Designing a minibinder against a YhcH/YjgK/YiaL family protein

The target is a YhcH/YjgK/YiaL family protein from Lactobacillaceae.

Target sequence: MFISNKSDSTATFLSNIPALKPVFDFLKNTDLSSLELGKHDISAGIFANVQEYDTKEEKLGRWESHKKYIDFQYIISGQERIKTTSNSKLTLKDDELDKKDALYYEKYQGSTSLIELHQDDFGVFLPEDAHEACLNLDSVSHVKKAVIKIPYSLLF

Starting binder sequence: MTPLEILEELLRAARRAAARGGTAAAYREISRLFRRFQREVAVPYEIAIPSDVYPSDLEAFVDVLRDVRAEVRQ

Predicted complex (target, then binder):
């Protein structure tokens, strides 16, 4: 898991990984504020899912992880909280890998990492990085987000 | 509109976009309806839905909405 800002050293480090360079080129060369909602193909099976929503209270959150794709979640505007922990600590509830590349988990009361993402912050979630996303910080926020899906096989 | 009517309108918009390919206008309509669904259906009825299905896979999104509709009808 990586948590950074577009201007920070972790972003520069990641941008030097050849398989990730197209992701950072897309982010650099695109006017994100005007980027249309929906799916945008990038290269090599990498695509961006651009979405817009209201954040929610944790009781409406859902723990999930993915196997085929790595999530690169980039906040274009607004802010949200994401909770994360190793999926090895969670109890599987629903297996939707074939339909949606998703595993869904039971609510979890144990230790988690609390991540706060603001505009131009991003999180990178590998298959073991289960997350409960789109949560309120203090109050409801209107979020525009690019979820860039990176084939796991491109890196591993 | 009732919760079911809001959900049906969102489902119809998602199905049209899935069948025809998503245009910018189609995704904006879905976004508007989804935010209305969040405020008027998901929150009051405590419906949890996957946060990253919409709108990257419109067919998967349609399937999720059909499941929610079945739940709301009960």
């Amino acid at each position: 898991m990586f948590i950074s800002n577009k201007s920070d050293s972790t972003a520069t480090f990641l941008s030097n990984i050849p398989a990730l360079k197209p992701v950072f080129d897309f982010l650099k060369n695109t006017d994100l504020s005007s980027l249309e909602l929906g799916k945008h193909d990038i290269s090599a099976g990498i695509f961006a899912n651009v979405q817009e929503y209201d954040t929610k209270e944790e009781k409406l959150g859902r723990w999930e992880s993915h196997k085929k794709y790595i999530d690169f979640q980039y906040i274009i505007s607004g802010q949200e909280r994401i909770k994360t922990t190793s999926n090895s600590k969670l109890t599987l509830k629903d297996d939707e890998l074939d339909k949606k590349d998703a595993l869904y988990y039971e609510k979890y009361q144990g230790s988690t990492s609390l991540i706060e993402l603001h505009q131009d912050d991003f999180g990178v979630f590998l298959p073991e990085d289960a997350h409960e996303a789109c949560l309120n910080l203090d109050s409801v926020s209107h979020v525009k987000k690019a979820v860039i899906k990176i084939p796991y096989s491109l890196l591993f | 509109m009732t919760p079911l009517e809001i959900l049906e309108e969102l489902l119809r918009a998602a199905r049209r976009a899935a069948a025809r390919g998503g245009t910018a206008a189609a995704y904006r309509e879905i976004s508007r309806l989804f935010r209305r669904f969040q405020r008027e259906v998901a929150v009051p009825y405590e419906i949890a839905i996957p946060s990253d299905v919409y709108p990257s896979d419109l067919e998967a999104f349609v399937d999720v909405l059909r499941d929610v509709r079945a739940e709301v009808r009960q």

All structures and binding outcomes described here are computed predictions, with no experimental measurements behind them.

The first candidate carries S51N. In the starting binder, loop residue S51 hydrogen-bonds to target E64 and rests against target C134. The replacement is computed to be strongly unfavorable, and the starting design remains the running best. The variant cannot be placed reliably on the target, so it is only a guess that the longer asparagine fits poorly where serine sat.

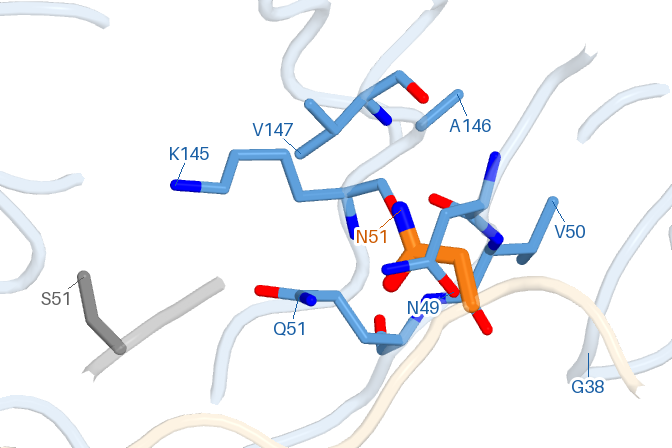
S51N laid onto the earlier pose near target N49, Q51 and V147, with the old side chain gray, the new one orange and target residues blue. These views use one predicted model apiece and draw its polar contacts as dashes; the description keeps to bonds found in a majority of the models.

Next comes Y27L/V43I/Y54M. On binder helix 2, Y27 lies against target L37 and G38, and V43 grazes target L60. In the binder loop, Y54 contacts target Q51 and hydrogen-bonds to it through the backbone. This candidate is predicted to bind much more weakly. No dependable pose emerges; losing both aromatic rings may cost packing, but the three effects cannot be separated.

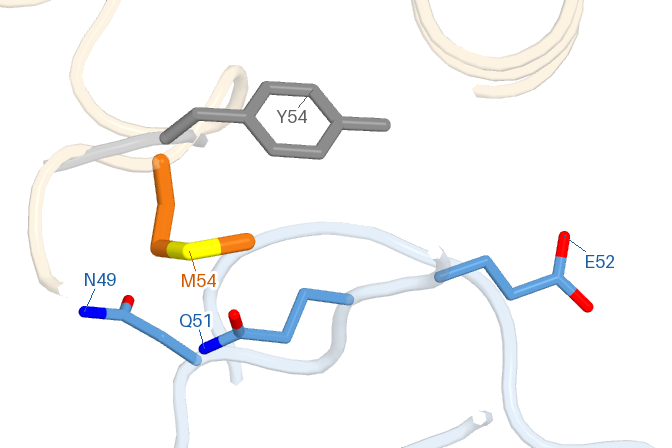
Y54M with target N49, Q51 and E52.

I49V shortens a binder loop residue that only brushes target K56 and R62. The modelled interaction gets weaker. V49 gains a backbone hydrogen bond to target K56, but binder S31 and R35 lose their hydrogen bonds to target E52 and H142, and binder Q38 loses its packing against target D54. A small adjustment in the loop seems to unsettle helix 2.

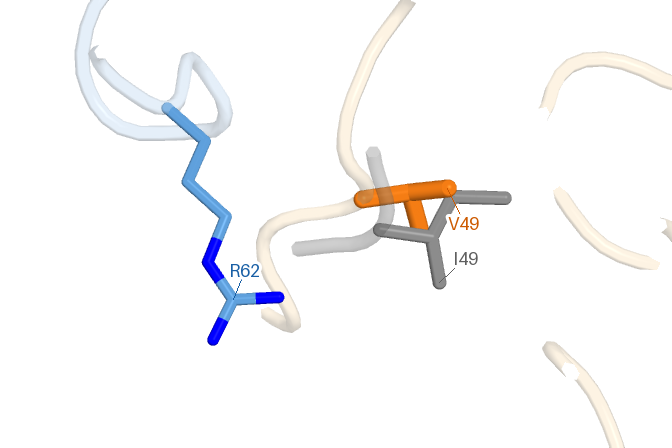
I49V beside target R62.

S31T/E46D/Y54F makes three conservative replacements. Binder S31 hydrogen-bonds to target E52, E46 forms a salt bridge with target K59, and Y54 sits against target Q51. The set is expected to reduce affinity. The shorter aspartate might reach the lysine less easily, though the pose is too uncertain to blame any one change.

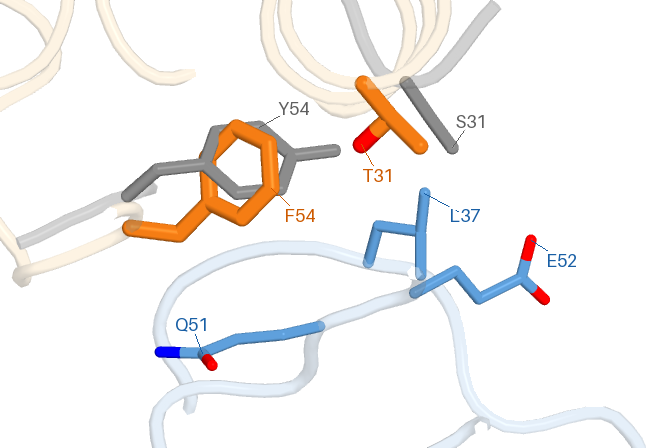
Y54F and S31T with target L37, Q51 and E52.

D52S/P55Q/S56E alters the binder loop. D52 hydrogen-bonds to target H66 while lying near the like charges of target E64 and D71; P55 touches target Q51, and S56 touches target N49. The calculation strongly disfavors this candidate and leaves its placement unresolved. Any relief of charge repulsion may be outweighed by losing the histidine contact or the rigidity of proline.

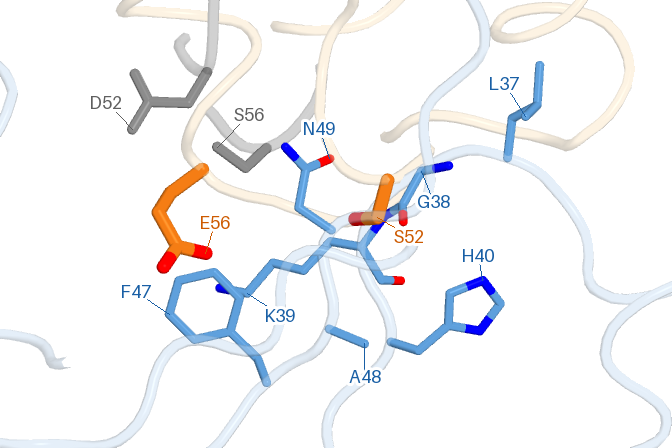
S56E and D52S laid onto the earlier pose, with target K39, F47 and N49 among the residues drawn.

Still on the starting design, I49V/S51N/S56Y changes the residues that meet target K56 and R62, target E64 and C134, and target N49, respectively. It is predicted to bind much more tightly and becomes the running best. Y56 spreads across target K39, F47 and N49, and its backbone hydrogen-bonds to that asparagine. N51 trades the serine's contacts for a backbone hydrogen bond to target Q51, while V49 stays peripheral. Binder D52 and V53 also gain packing against target Y104 and K100, respectively.

Since I49V and S51N are each disfavored alone, the tyrosine is the likeliest driver: its ring suits a surface made of a phenylalanine, an amide and the aliphatic stem of a lysine. S56Y is not tested alone, however, and the three replacements may cooperate in reseating the loop.

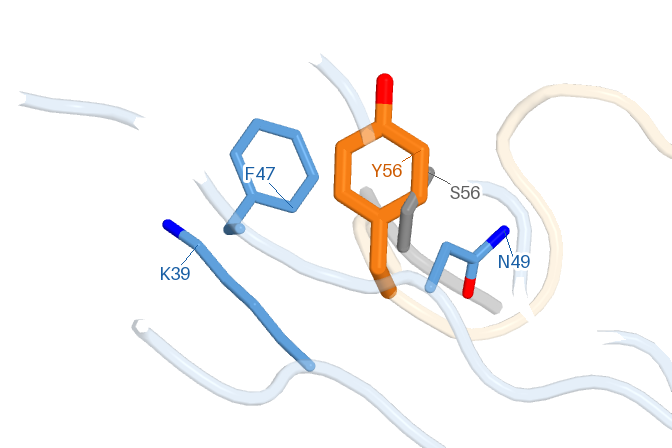
S56Y with target K39, F47 and N49.

On this new background comes R35S/Y54L/A60I. Binder R35 leans on target Y53 and H142, Y54 makes backbone hydrogen bonds to target N49 and Q51, and A60 on helix 3 touches target K100. The modelled interaction gets much weaker. I60 still reaches the lysine, but S35 and L54 hold no lasting contact, and binder Q38 lets go of target D54. A few new contacts elsewhere apparently cannot make up for loosening both helix 2 and the loop.

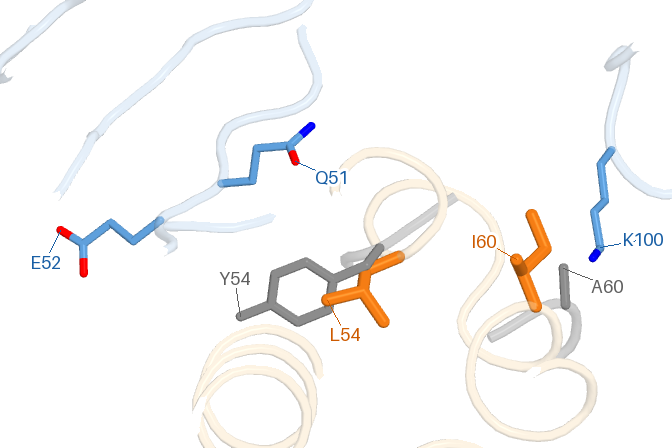
Y54L and A60I with target Q51, E52 and K100.

A42L enlarges a residue on binder helix 2 that just reaches target L60. It is favored by the calculation and is carried forward. The leucine makes no more than a glancing contact either, and binder D52 loses its packing against target Y104, so the contacts do not explain the gain. Leucine might help support the binder's own fold.

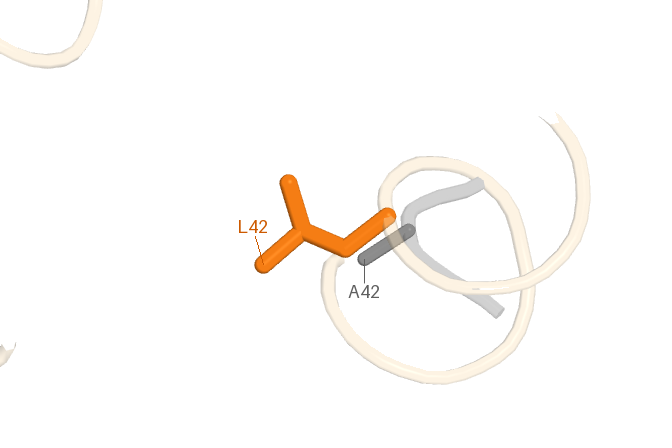
A42L, with no target residue near enough to be drawn.

R35K keeps the positive charge at a binder position where arginine now forms a salt bridge with target D54 and lies against target H142. Predicted affinity is essentially unchanged, and the running best keeps arginine. The lysine pairs with target E52 instead, while binder Y54 loses its packing against target Q51. With two acidic partners within reach, one salt bridge can plausibly stand in for the other.

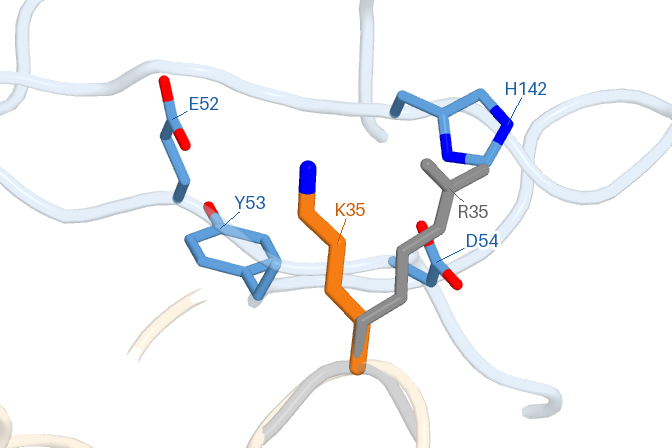
R35K among target E52, Y53, D54 and H142.

In R15E/F34Y/L58P, only binder F34 starts at the interface, against target Y53; R15 on helix 1 and L58 on helix 3 have no persistent target contact. The set is expected to enhance affinity and becomes the running best. Y34 keeps the aromatic pairing, E15 and P58 remain unengaged, and binder S31 loses its hydrogen bond to target E52. These contacts offer no clear reason for the gain, and none of the three can be credited individually.

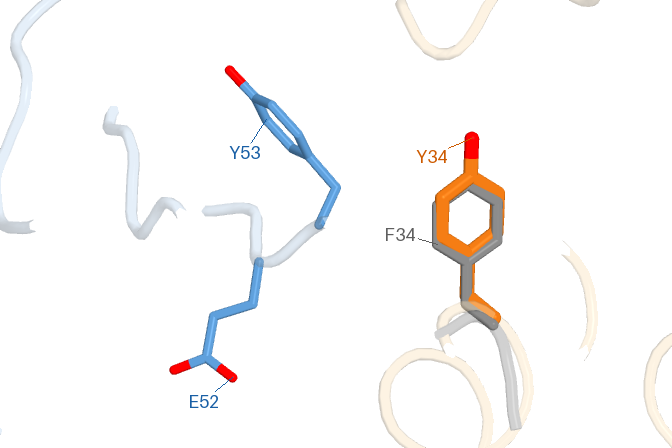
F34Y beside target E52 and Y53.

E46L/N51R/V53A returns to the binder loop, where E46 pairs with target K59, the N51 backbone hydrogen-bonds to target Q51, and V53 touches target K100. It is computed to be strongly unfavorable. R51 forms salt bridges with target E64 and D71 and a hydrogen bond to target H131, but also approaches the positive charges of target K145 and K149. L46 exchanges the salt bridge for packing against target L60, A53 disengages, and binder Y34 leaves target Y53. The arginine's new partners probably do not repay the repulsion and these losses.

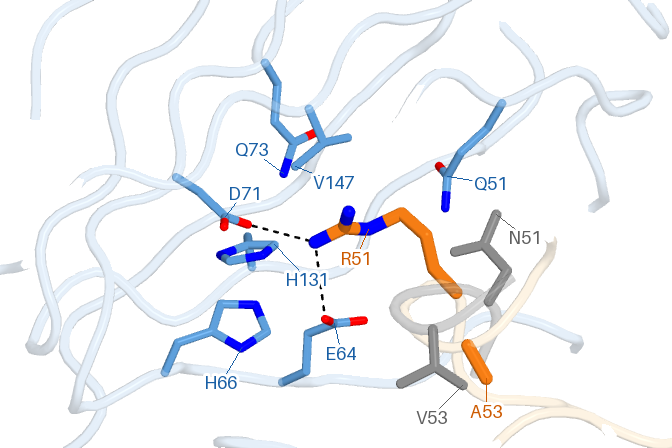
N51R and V53A with target Q51, E64, D71 and H131.

P50M replaces the binder proline that nestles against target R62 and Y104. The modelled interaction stays about the same, and proline is retained. Methionine touches the same two residues, suggesting that nonpolar contact matters more here than the proline ring itself.

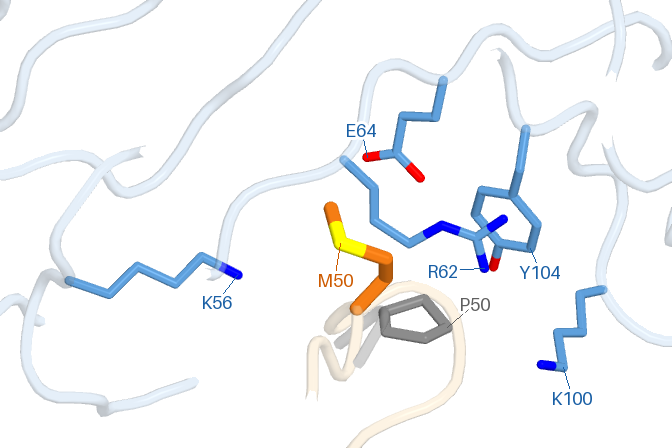
P50M near target R62 and Y104.

Y56Q removes the binder ring that covers target K39, F47 and N49. This candidate is predicted to bind more weakly. Glutamine reaches target G38, K39 and N49 but misses target F47, and binder Y54 loses its backbone hydrogen bond to target N49. As a single replacement, it shows that tyrosine contributes to the predicted affinity, probably by meeting the phenylalanine and steadying the neighboring backbone.

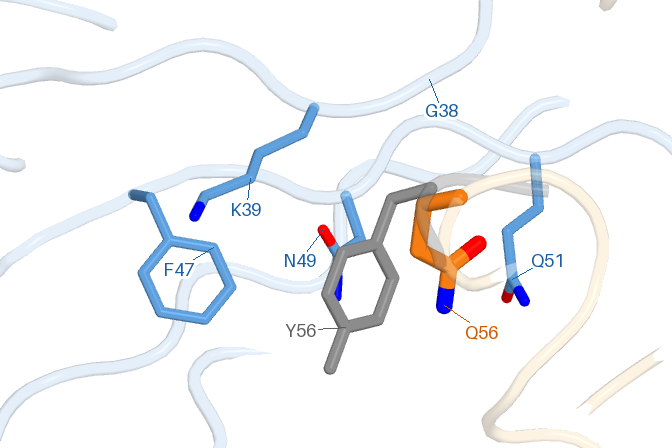
Y56Q with target G38, K39, F47 and N49.

Y34K puts a flexible, charged side chain where the binder's tyrosine meets target Y53. It is expected to reduce affinity sharply. The lysine finds no stable partner and the binder shifts. Some new contacts form, but binder N51 and Y54 lose hydrogen bonds to target Q51 and E52, and binder Y56 leaves target K39. An aromatic ring at position 34, whether phenylalanine or tyrosine, appears to help set the register of the whole interface.

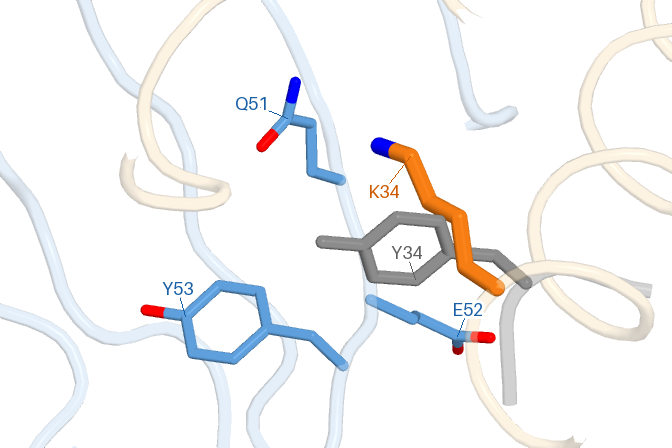
Y34K beside target Q51, E52 and Y53.

The next candidate is R39Y/Y54H/Y56S. Binder R39 skims target D54, Y54 hydrogen-bonds to target N49, Q51 and E52, and Y56 covers the patch around target F47. The calculation strongly disfavors it. Y39 hydrogen-bonds to target D54 and H54 lies along target Q51, E52 and Y53, but S56 touches only target G38. The salt bridge from binder R28 to target E36 also disappears. Losing the ring at 56 likely contributes, as with Y56Q, though the other replacements may share the cost.

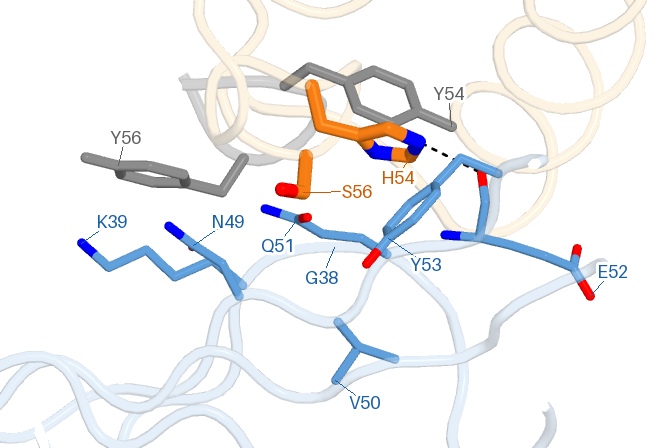
Y56S and Y54H with target G38, N49, Q51, E52 and Y53.

R39Y/P50Y/D52R again changes the binder arginine near target D54, along with the proline against target R62 and Y104. The third residue, binder D52, now touches target H66, pairs with target K100 and hydrogen-bonds to target Y104, despite lying close to target E64. The modelled interaction gets much weaker. Y39 hydrogen-bonds to target D54 and Y50 keeps the proline's partners, but R52 merely rests against target E64. The binder moves, and helix 2 loses packing against target Y53, D54 and H142. The charge reversal is a plausible cause, since the aspartate has a lysine partner as well as an acidic neighbor.

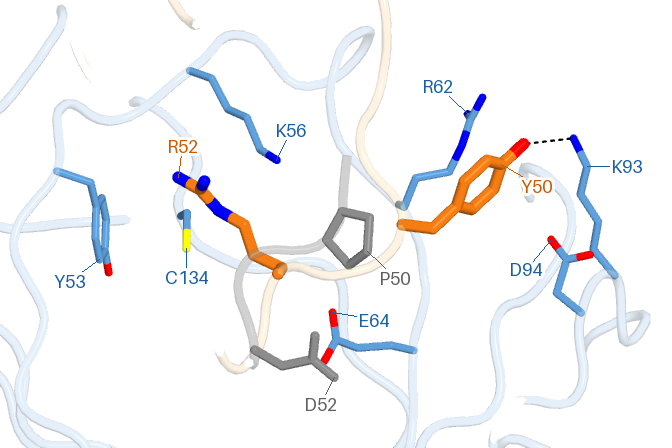
D52R and P50Y with target Y53, K56, R62 and E64.

R35H/R39N/Y54L replaces both binder arginines near target D54, including the one that forms the salt bridge and touches target H142, together with the tyrosine bonded to target N49, Q51 and E52. It is predicted to bind much more weakly. There is no trustworthy pose to inspect, but the result resembles that of R35S/Y54L/A60I, which also gives up the charge at 35 and the ring at 54.

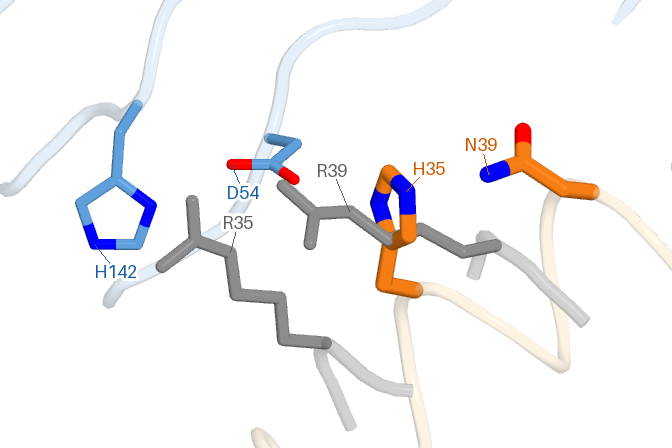
R35H and R39N with target D54 and H142.

In Q38W/P55E/Y56F, binder Q38 starts out hydrogen-bonded to the backbone of target D54, P55 rests on target Q51, and Y56 covers target K39, F47 and N49. The set is computed to be strongly unfavorable, and its binding geometry is uncertain. Tryptophan may be too bulky, or glutamate may loosen the loop; whether phenylalanine alone would serve at 56 remains open.

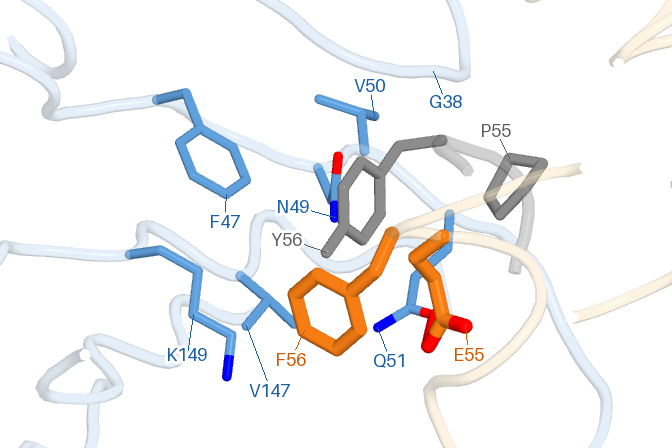
P55E and Y56F with target F47, N49, Q51 and K149.

R12A/Y27L/Y56S changes a binder helix 1 arginine with no regular target partner, the tyrosine over target L37 and G38, and the tyrosine beside target F47. It is expected to reduce affinity. A12 stays out of contact, and L27 keeps only target L37. S56 touches target G38, K39 and N49 and hydrogen-bonds to the asparagine, but misses target F47. Added polar contacts seem not to compensate for the smaller packing surfaces.

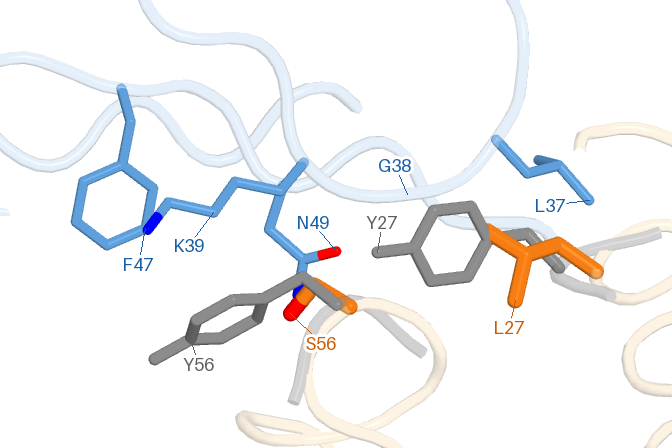
Y56S and Y27L with target L37, G38, K39, F47 and N49.

The best design overall carries R15E/F34Y/A42L/I49V/S51N/S56Y/L58P. It is predicted to bind much more tightly than the starting design, and its interface is modelled with confidence.

Final binder sequence: MTPLEILEELLRAAERAAARGGTAAAYREISRLYRRFQREVLVPYEIAVPNDVYPYDPEAFVDVLRDVRAEVRQ

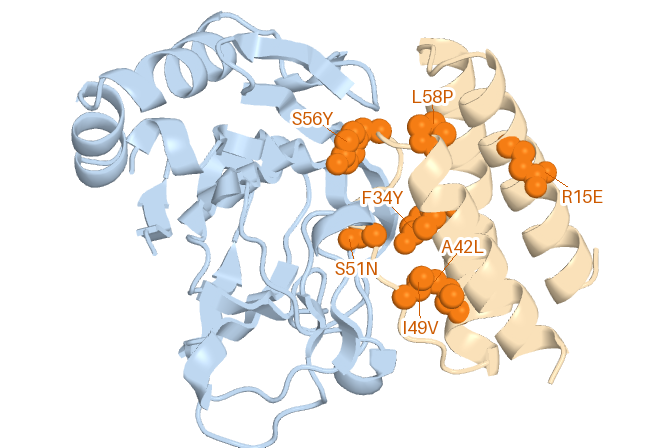
The final complex, with the target pale blue, the binder pale orange and the side chains that differ from the start shown as orange spheres.

The predictions favor a binder that holds this target with helix 2 and the following loop. The clearest preferences are for aromatic side chains: tyrosine at binder position 56, over target K39, F47 and N49, and a ring at 34, against target Y53. The backbones of binder N51, Y54 and Y56 hydrogen-bond to the target strand bearing N49 and Q51. Binder Y27, Q38, Y54 and P55 look worth keeping, although they are only ever replaced alongside other residues. Leucine is favored at 42 for reasons that remain unclear, and position 50 accepts proline or methionine.

Around these contacts, the favored design matches charges: binder R28 with target E36, binder E46 with target K59, binder D52 with target K100, and binder R35 with target D54, where a lysine pairing with target E52 does about as well. The predictions argue against trading the interface rings for small or flexible polar side chains, and against combinations that put arginine at binder 51 or 52. They also show that context matters, since V49 and N51 are each disfavored in the starting binder yet belong to the favored loop alongside Y56.